Scientist: A lysine stands out in a loop beside the strands that form this site. The target is translation initiation factor IF-3 from Acholeplasmataceae, possibly just one domain, and the design is a 68-residue minibinder.

Target sequence: MEVLFIKNLNSKNENLVNEDIPFPKVLTIDANGDALGVLPTQEAVQKAYEAGYDLVCVAPQAKIPVCRFMDYAKYRYEQKKRAKDAKKNQKTITVKEIRLTPVMDTNDLNVRIKQGKEFLASGYKVKLTLNYRSRRMLATQGFDLTMINRYIEAVKEEAIVESEPKVDGRSATAILRPK

Starting binder: SNGGGESEEERRRIRRRLMKIARELYITYPDEEELESMVEILRKNMSERHFRVFMESLEEVKREYAAQ

In silico complex, binder last:
Amino acid sequence: MEVLFIKNLNSKNENLVNEDIPFPKVLTIDANGDALGVLPTQEAVQKAYEAGYDLVCVAPQAKIPVCRFMDYAKYRYEQKKRAKDAKKNQKTITVKEIRLTPVMDTNDLNVRIKQGKEFLASGYKVKLTLNYRSRRMLATQGFDLTMINRYIEAVKEEAIVESEPKVDGRSATAILRPK
Amino acid sequence: SNGGGESEEERRRIRRRLMKIARELYITYPDEEELESMVEILRKNMSERHFRVFMESLEEVKREYAAQ
């Protein structure tokens, strides 16, 4: 029987630990980061046990597998915590757009402000786009930024202006990110 | 205090051990990209002191083989 049962190696990002380590020799590093050498796995497991730790394989795919002494339960807890923090930060690459016009009634503006606050509270960036209806309006009033600036002021407690309002063609655009 | 940080004999023992490891890795990993990947694993898991001595040892091993 030459084929080992190769299953569930990474089903939950679990490491090979202690007697579950299938390799005959491993490069062994103690809890302080001191290299003990390439040791028979049984010896490395015993040394970890005597020091009050688990032997954890941190590089099972390497030609010489690498193992380290550690408290595996503590390591798993910290690993799970880091994964949660990385997932929370992932939202900073997602941008939600909110469209404005130079003339909006107060009720319409407040609805969009509430929507923007909800996006910011959820960790999204917000792209504000102020659309001008026609060239005639631009020619008579210029690039009036009052509405986009009112929006920015209304969310100043929740947002940082990442990109100031910039006019391009018939629109002005700003980017907000969560505080 | 610890005798001068560590005894001269202890430093020699550490150097011998890390030299042996460096030789084994160099022989095992003839491809430079694979060797660099293994070095990065050791950087993440070794103490700074041991890793520094390991890297000095690895450079010495490289020089030994280049002289052949």
């Amino acid at each position: 029987m030459e084929v080992l049962f190769i299953k569930n190696l990474n089903s939950k990002n679990e490491n090979l630990v202690n007697e579950d380590i299938p390799f005959p020799k491993v490069l062994t590093i103690d809890a302080n980061g001191d290299a003990l050498g390439v040791l028979p796995t049984q010896e490395a497991v015993q040394k970890a046990y005597e020091a009050g730790y688990d032997l954890v394989c941190v590089a099972p795919q390497a030609k010489i597998p690498v193992c380290r002494f550690m408290d595996y339960a503590k390591y798993r807890y910290e690993q799970k915590k880091r994964a949660k923090d990385a997932k929370k930060n992932q939202k900073t690459i997602t941008v939600k757009e909110i469209r404005l016009t130079p003339v909006m009634d107060t009720n319409d503006l407040n609805v969009r402000i509430k929507q923007g606050k909800e996006f910011l509270a959820s960790g999204y960036k917000v792209k504000l786009t102020l659309n001008y209806r026609s060239r005639r309006m631009l020619a008579t009033q210029g690039f009036d930024l009052t509405m986009i600036n009112r929006y920015i002021e209304a969310v100043k407690e929740e947002a940082i202006v990442e990109s100031e309002p910039k006019v391009d063609g018939r629109s002005a655009t700003a980017i907000l990110r969560p505080k | 205090s610890n005798g001068g940080g560590e005894s001269e004999e202890e430093r020699r023992r550490i150097r011998r051990r890390l030299m042996k490891i460096a030789r084994e890795l160099y022989i095992t990993y003839p491809d430079e990209e694979e060797l660099e990947s293994m070095v990065e694993i050791l950087r993440k898991n070794m103490s700074e002191r041991h890793f520094r001595v390991f890297m000095e040892s690895l450079e010495e091993v490289k020089r030994e083989y280049a002289a052949q």

How do they meet?

Colleague: Every structure and binding effect here is computed, not measured. That lysine, the target's Lys63, forms a salt bridge with binder Glu34. The binder's first two helices cover a greasy patch including target Leu27, Ile64 and Val66, while binder Ser47 and His50 meet the target loop from Gly33 to Ala35.

Scientist: What does changing the binder by L42Q/S47Q do?

Colleague: It ranks far worse, with no reliable placement. Leu42, in helix 2, lay against target Leu27, and loop residue Ser47 shared a backbone hydrogen bond with target Gly33. Glutamine may be too polar for the former spot or too long for the latter.

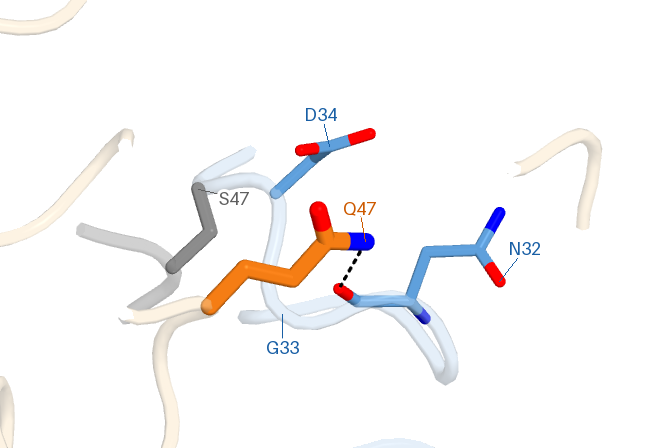
S47Q beside target Asn32, Gly33 and Asp34, with the old side chain gray, the new one orange and the target's residues blue. Only one of the repeated predictions is pictured each time, with dashes for its possible hydrogen bonds; the text follows the consensus of the predictions, so the two can differ.

Scientist: And L25M/E34D/N45D?

Colleague: Computed binding goes down, and the pose is uncertain. Leu25 only grazed target Ile64, but Glu34 held the salt bridge and Asn45 touched target Arg68. Aspartate at 34 may reach too short, though any of these changes could be responsible.

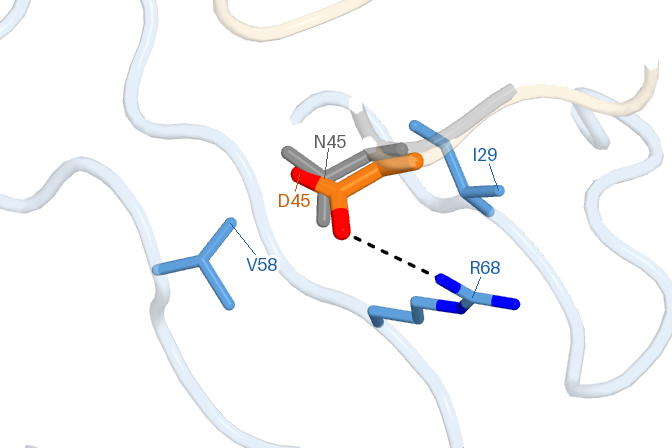
N45D with target Ile29, Val58 and Arg68.

Scientist: What about T28A/I41V?

Colleague: That ranks better and becomes the incumbent, the design later steps build on. Ala28, in helix 1, stays against target Ile64 and gains a backbone hydrogen bond to target Lys63. Val41, in helix 2, keeps isoleucine's contacts with target Ala59 and Val66. Smaller side chains may let the helices settle closer.

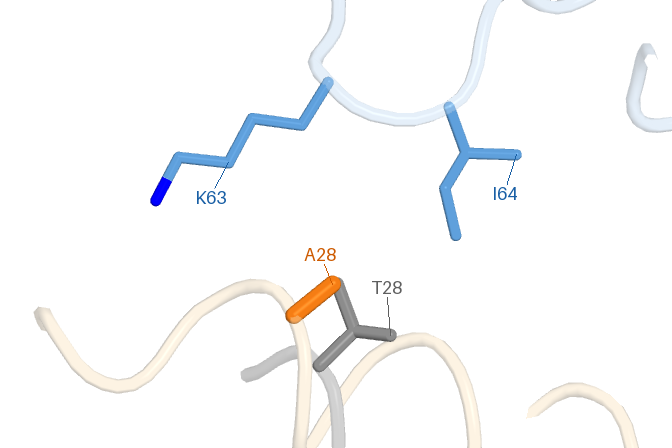
T28A next to target Lys63 and Ile64.

Scientist: How does E24Q/Y29D fare?

Colleague: It ranks about level, so the incumbent stays. Gln24, in helix 1, rests more fully on target Val38. In the following loop, Asp29 gives up tyrosine's hydrogen bond to the backbone of target Lys63 and only brushes that residue. Neighbouring contacts shift too, so gains and losses may cancel.

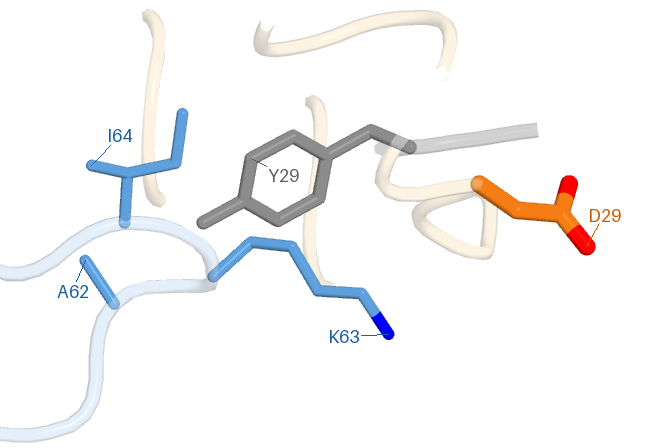
Y29D near target Ala62, Lys63 and Ile64.

Scientist: And E24K/Y29W, at the same positions?

Colleague: It comes out far behind in the prediction. Lys24 leans on target Val38, while Trp29 spreads over target Ala62, Lys63 and Ile64 without tyrosine's hydrogen bond. Broader contact is no guarantee: the bulky ring, or added positive charge facing a lysine-bearing target, may be unwelcome.

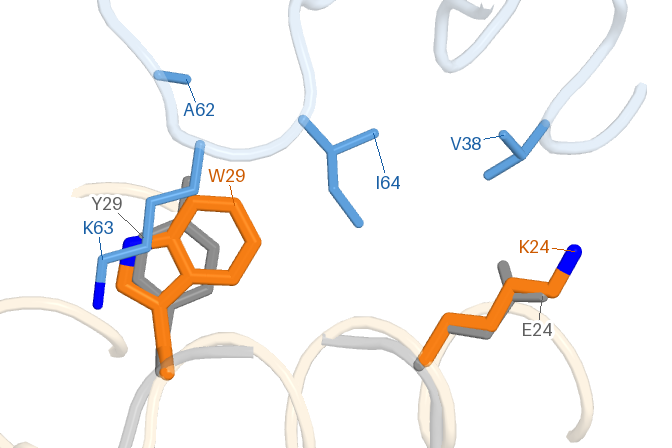
Y29W and E24K with target Val38, Ala62, Lys63 and Ile64.

Scientist: What happens with K44E/Y65A?

Colleague: Computed binding goes up, making this the incumbent. Position 44, in helix 2, just skims target Arg68 before and after, and position 65, in helix 3, has no lasting target contact. Glutamate may suit the nearby arginine better, but the contacts don't explain the gain.

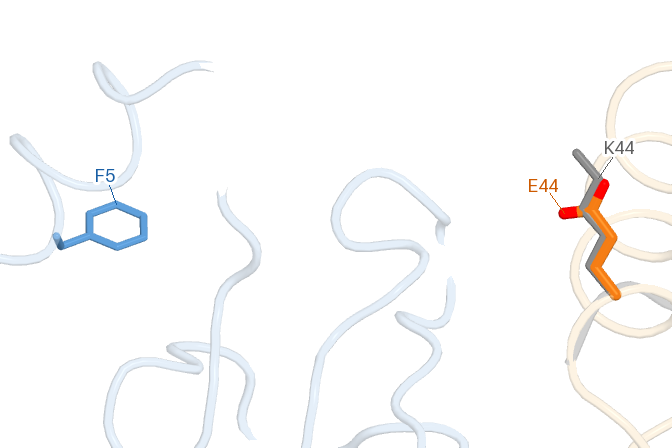
K44E shown with target Phe5.

Scientist: Next is L18M/M38V.

Colleague: This ranks worse. Met18, in helix 1, meets target Ala35 more fully than leucine did. In helix 2, Val38 loses methionine's contact with target Val66 and only grazes target Ala62. That might leave a gap in this setting, but neither change is isolated.

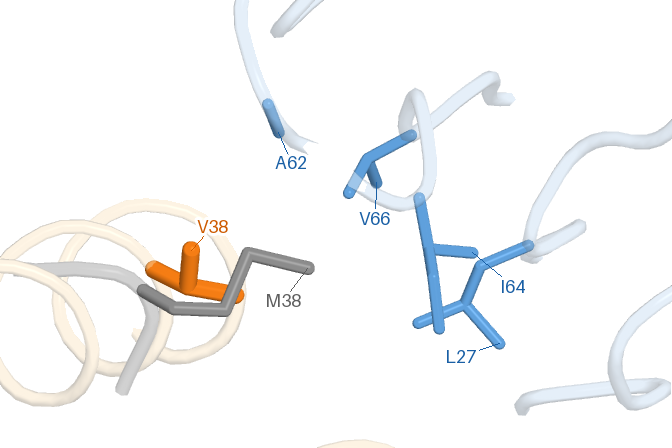
M38V among target Leu27, Ala62, Ile64 and Val66.

Scientist: And E34D/S47I?

Colleague: Computed binding goes down sharply. Asp34, a carbon shorter than glutamate, loses the salt bridge to target Lys63. Ile47 keeps the backbone bond to target Gly33, but has no hydroxyl for the hydrogen bond serine makes to target Asp34 in the incumbent. Binder His50 also lets go of that loop, so both ends of the interface loosen.

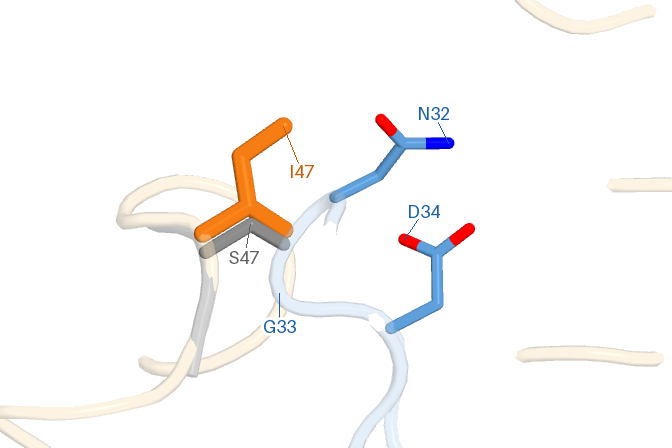
S47I beside target Asn32, Gly33 and Asp34.

Scientist: Where does M38L/L42E/H50K land?

Colleague: Far behind in the prediction, without a trustworthy pose. Met38 touched target Val66, and Leu42 lay lightly against target Leu27, Ile29 and Val66, where burying a charge would probably be costly. His50, in helix 3, was hydrogen-bonded to the backbone of target Ala35, so its replacement may matter too.

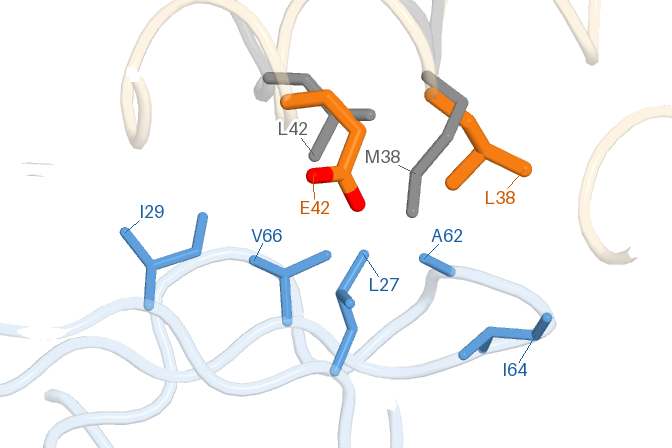
M38L and L42E, laid onto the earlier design's pose, with target Leu27, Ile29, Ala62, Ile64 and Val66.

Scientist: What of E24Y/A28K?

Colleague: It ranks worse. Tyr24 covers target Val38 and Ile64 more fully, and Lys28 keeps alanine's contacts with target Lys63 and Ile64. Binder Ser47 loses its bond to target Asp34. Extra bulk or charge may shift helix 1, though the local contacts show no clear fault.

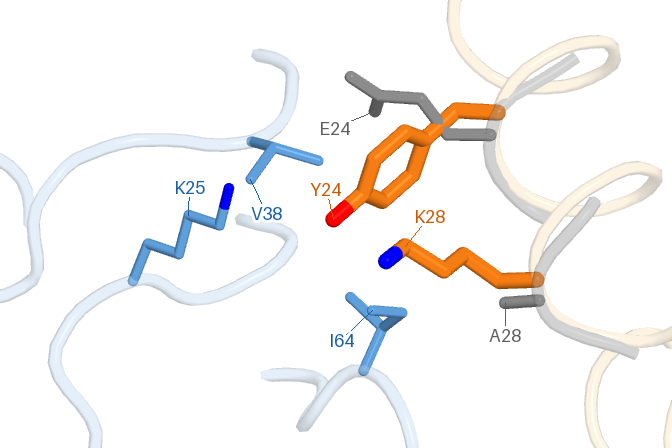
A28K and E24Y with target Lys25, Val38 and Ile64.

Scientist: And I21H/N45M?

Colleague: Computed binding goes down a long way, and no dependable pose emerges. Ile21, in helix 1, sat against target Leu27 and Gly37, a nonpolar surface likely to suit a polar ring poorly. Methionine also removes the amide of Asn45 beside target Arg68.

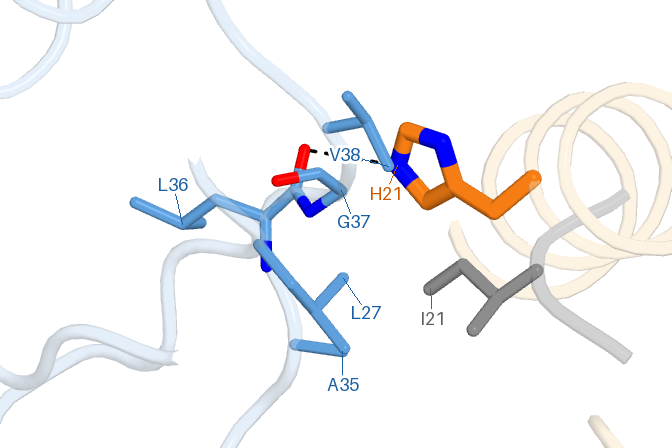
I21H with target Leu27, Ala35, Leu36, Gly37 and Val38.

Scientist: How about E24W/A28E/S47Q?

Colleague: That ranks far worse. Trp24 lies across target Val38 and Ile64, and Gln47 adds a hydrogen bond to the backbone of target Asn32. But Glu28 loses target Ile64, and along binder helix 1, Arg17, Ile21 and Leu25 all shed contacts. The larger side chains may be levering that helix away.

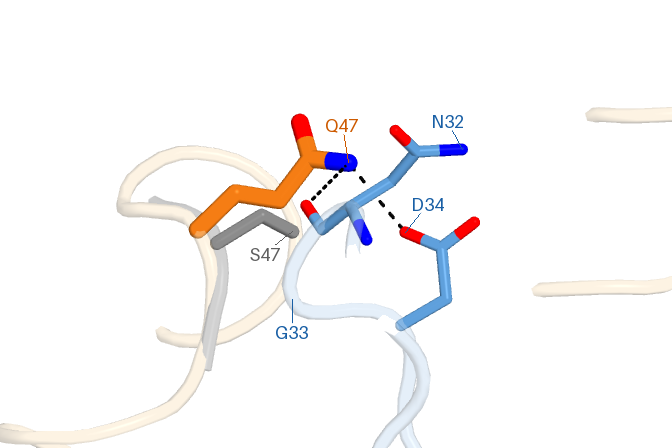
S47Q alongside target Asn32, Gly33 and Asp34.

Scientist: What does L18M/Y29D/M38V give?

Colleague: Computed binding is essentially unchanged, and the incumbent stands. Met18 meets target Ala35, Val38 skims target Ala62 and Val66, and Asp29 touches target Lys63 without tyrosine's hydrogen bond. Since L18M/M38V alone ranks worse, Y29D appears to help in this background, perhaps through its smaller size or its negative charge beside the lysine.

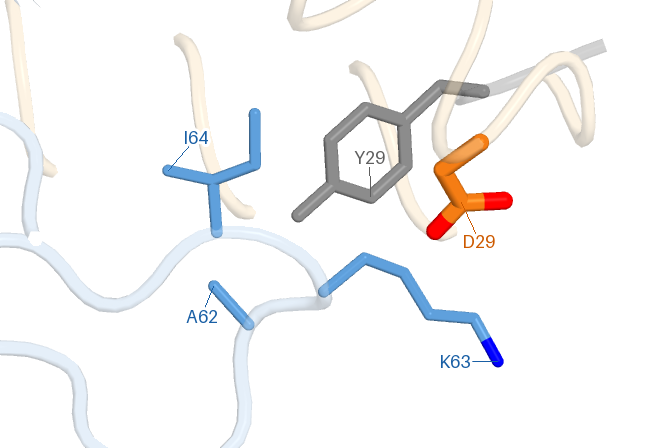
Y29D with target Ala62, Lys63 and Ile64.

Scientist: And E24Q/Y29S/M38V?

Colleague: It comes out ahead in the prediction and becomes the incumbent. Gln24 rests on target Val38, while binder Ser29 and Val38 touch the target only lightly. Binder Leu25 gains target Leu27, although binder Ala28 and Ser47 lose hydrogen bonds to target Lys63 and Asp34, respectively. Trimming 29 and 38 together may allow a better nonpolar fit, which would square with M38V faring differently when Tyr29 remains.

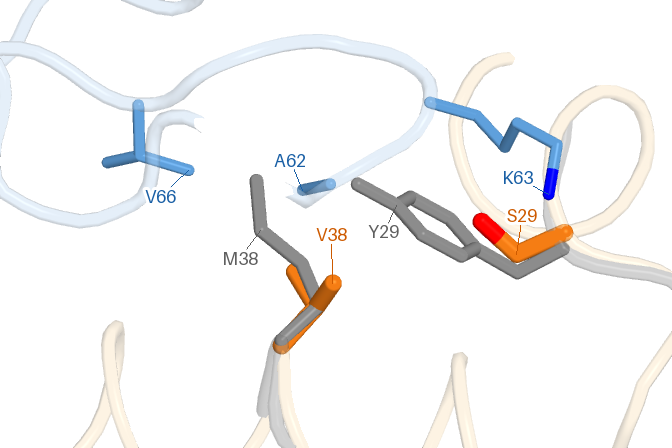
M38V and Y29S, with the old binder laid onto the new pose, near target Ala62, Lys63 and Val66.

Scientist: What about L18F/Q24M/E34L?

Colleague: It ranks far worse, with no convincing placement. Leu18 was just within reach of target Ala35, and Gln24 lay on target Val38. Leucine cannot replace the Glu34 salt bridge to target Lys63, a plausible cause, though phenylalanine might also crowd the interface.

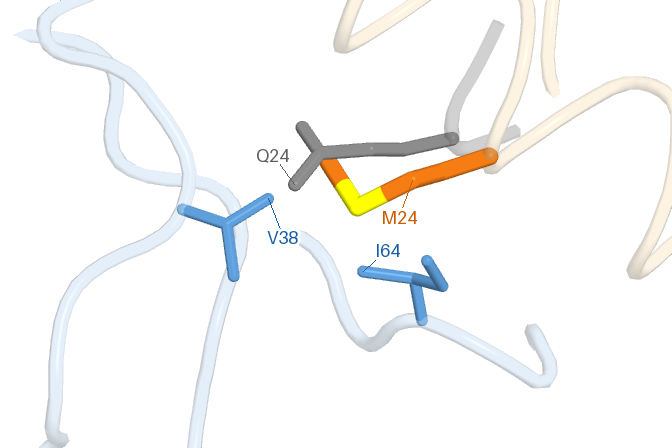
Q24M beside target Val38 and Ile64.

Scientist: And L18N/E34K/L42R?

Colleague: Computed binding goes down steeply, and the pose is unresolved. Lys34 would set like charge against target Lys63, Arg42 replaces a leucine nestled against target Leu27 and Val66, and Asn18 makes helix 1 more polar. Each could contribute.

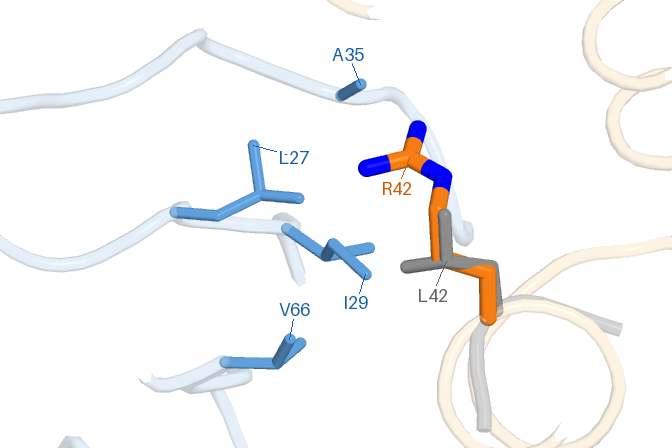
L42R, laid onto the earlier design's pose, with target Leu27, Ile29, Ala35 and Val66.

Scientist: Which design is best overall?

Colleague: The one combining T28A/I41V, K44E/Y65A and E24Q/Y29S/M38V. It ranks far better than the start, and its modelled interface is confident.

Final binder: SNGGGESEEERRRIRRRLMKIARQLYIASPDEEELESVVEVLRENMSERHFRVFMESLEEVKREAAAQ

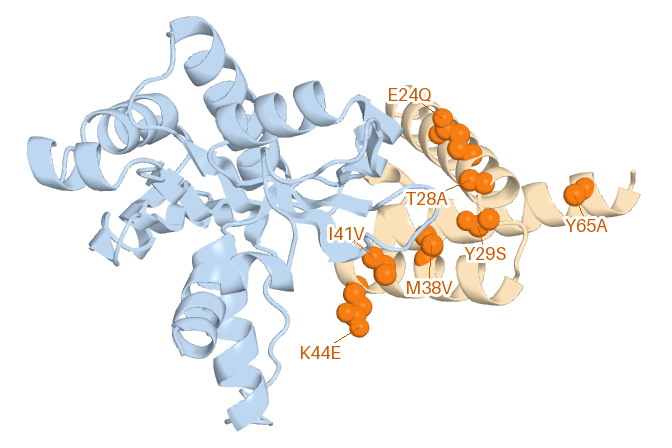
The whole final complex, with the target pale blue, the binder pale orange and side chains that differ from the start as orange spheres.

Scientist: So what does this target want from a binder?

Colleague: The predictions favor a compact nonpolar centre: binder Ile21, Leu25, Ala28, Val41 and Leu42 over the target patch of Leu27, Ala59, Ile64 and Val66. Around it, they favor Glu34 reaching target Lys63, Asn45 beside target Arg68, and Gln24 on target Val38. At the other loop, binder Ser47 holds the backbone of target Gly33, while binder Arg17 and His50 hydrogen-bond to that of target Ala35. Small side chains at binder positions 29 and 38 do well together.

They disfavor polar or charged replacements at binder positions 21 and 42, shortening or removing the acid at 34, enlarging 47, and aromatic bulk at 24 alongside a long charged residue at 28. Those changes all come in combinations, so the lessons for single positions remain inferences.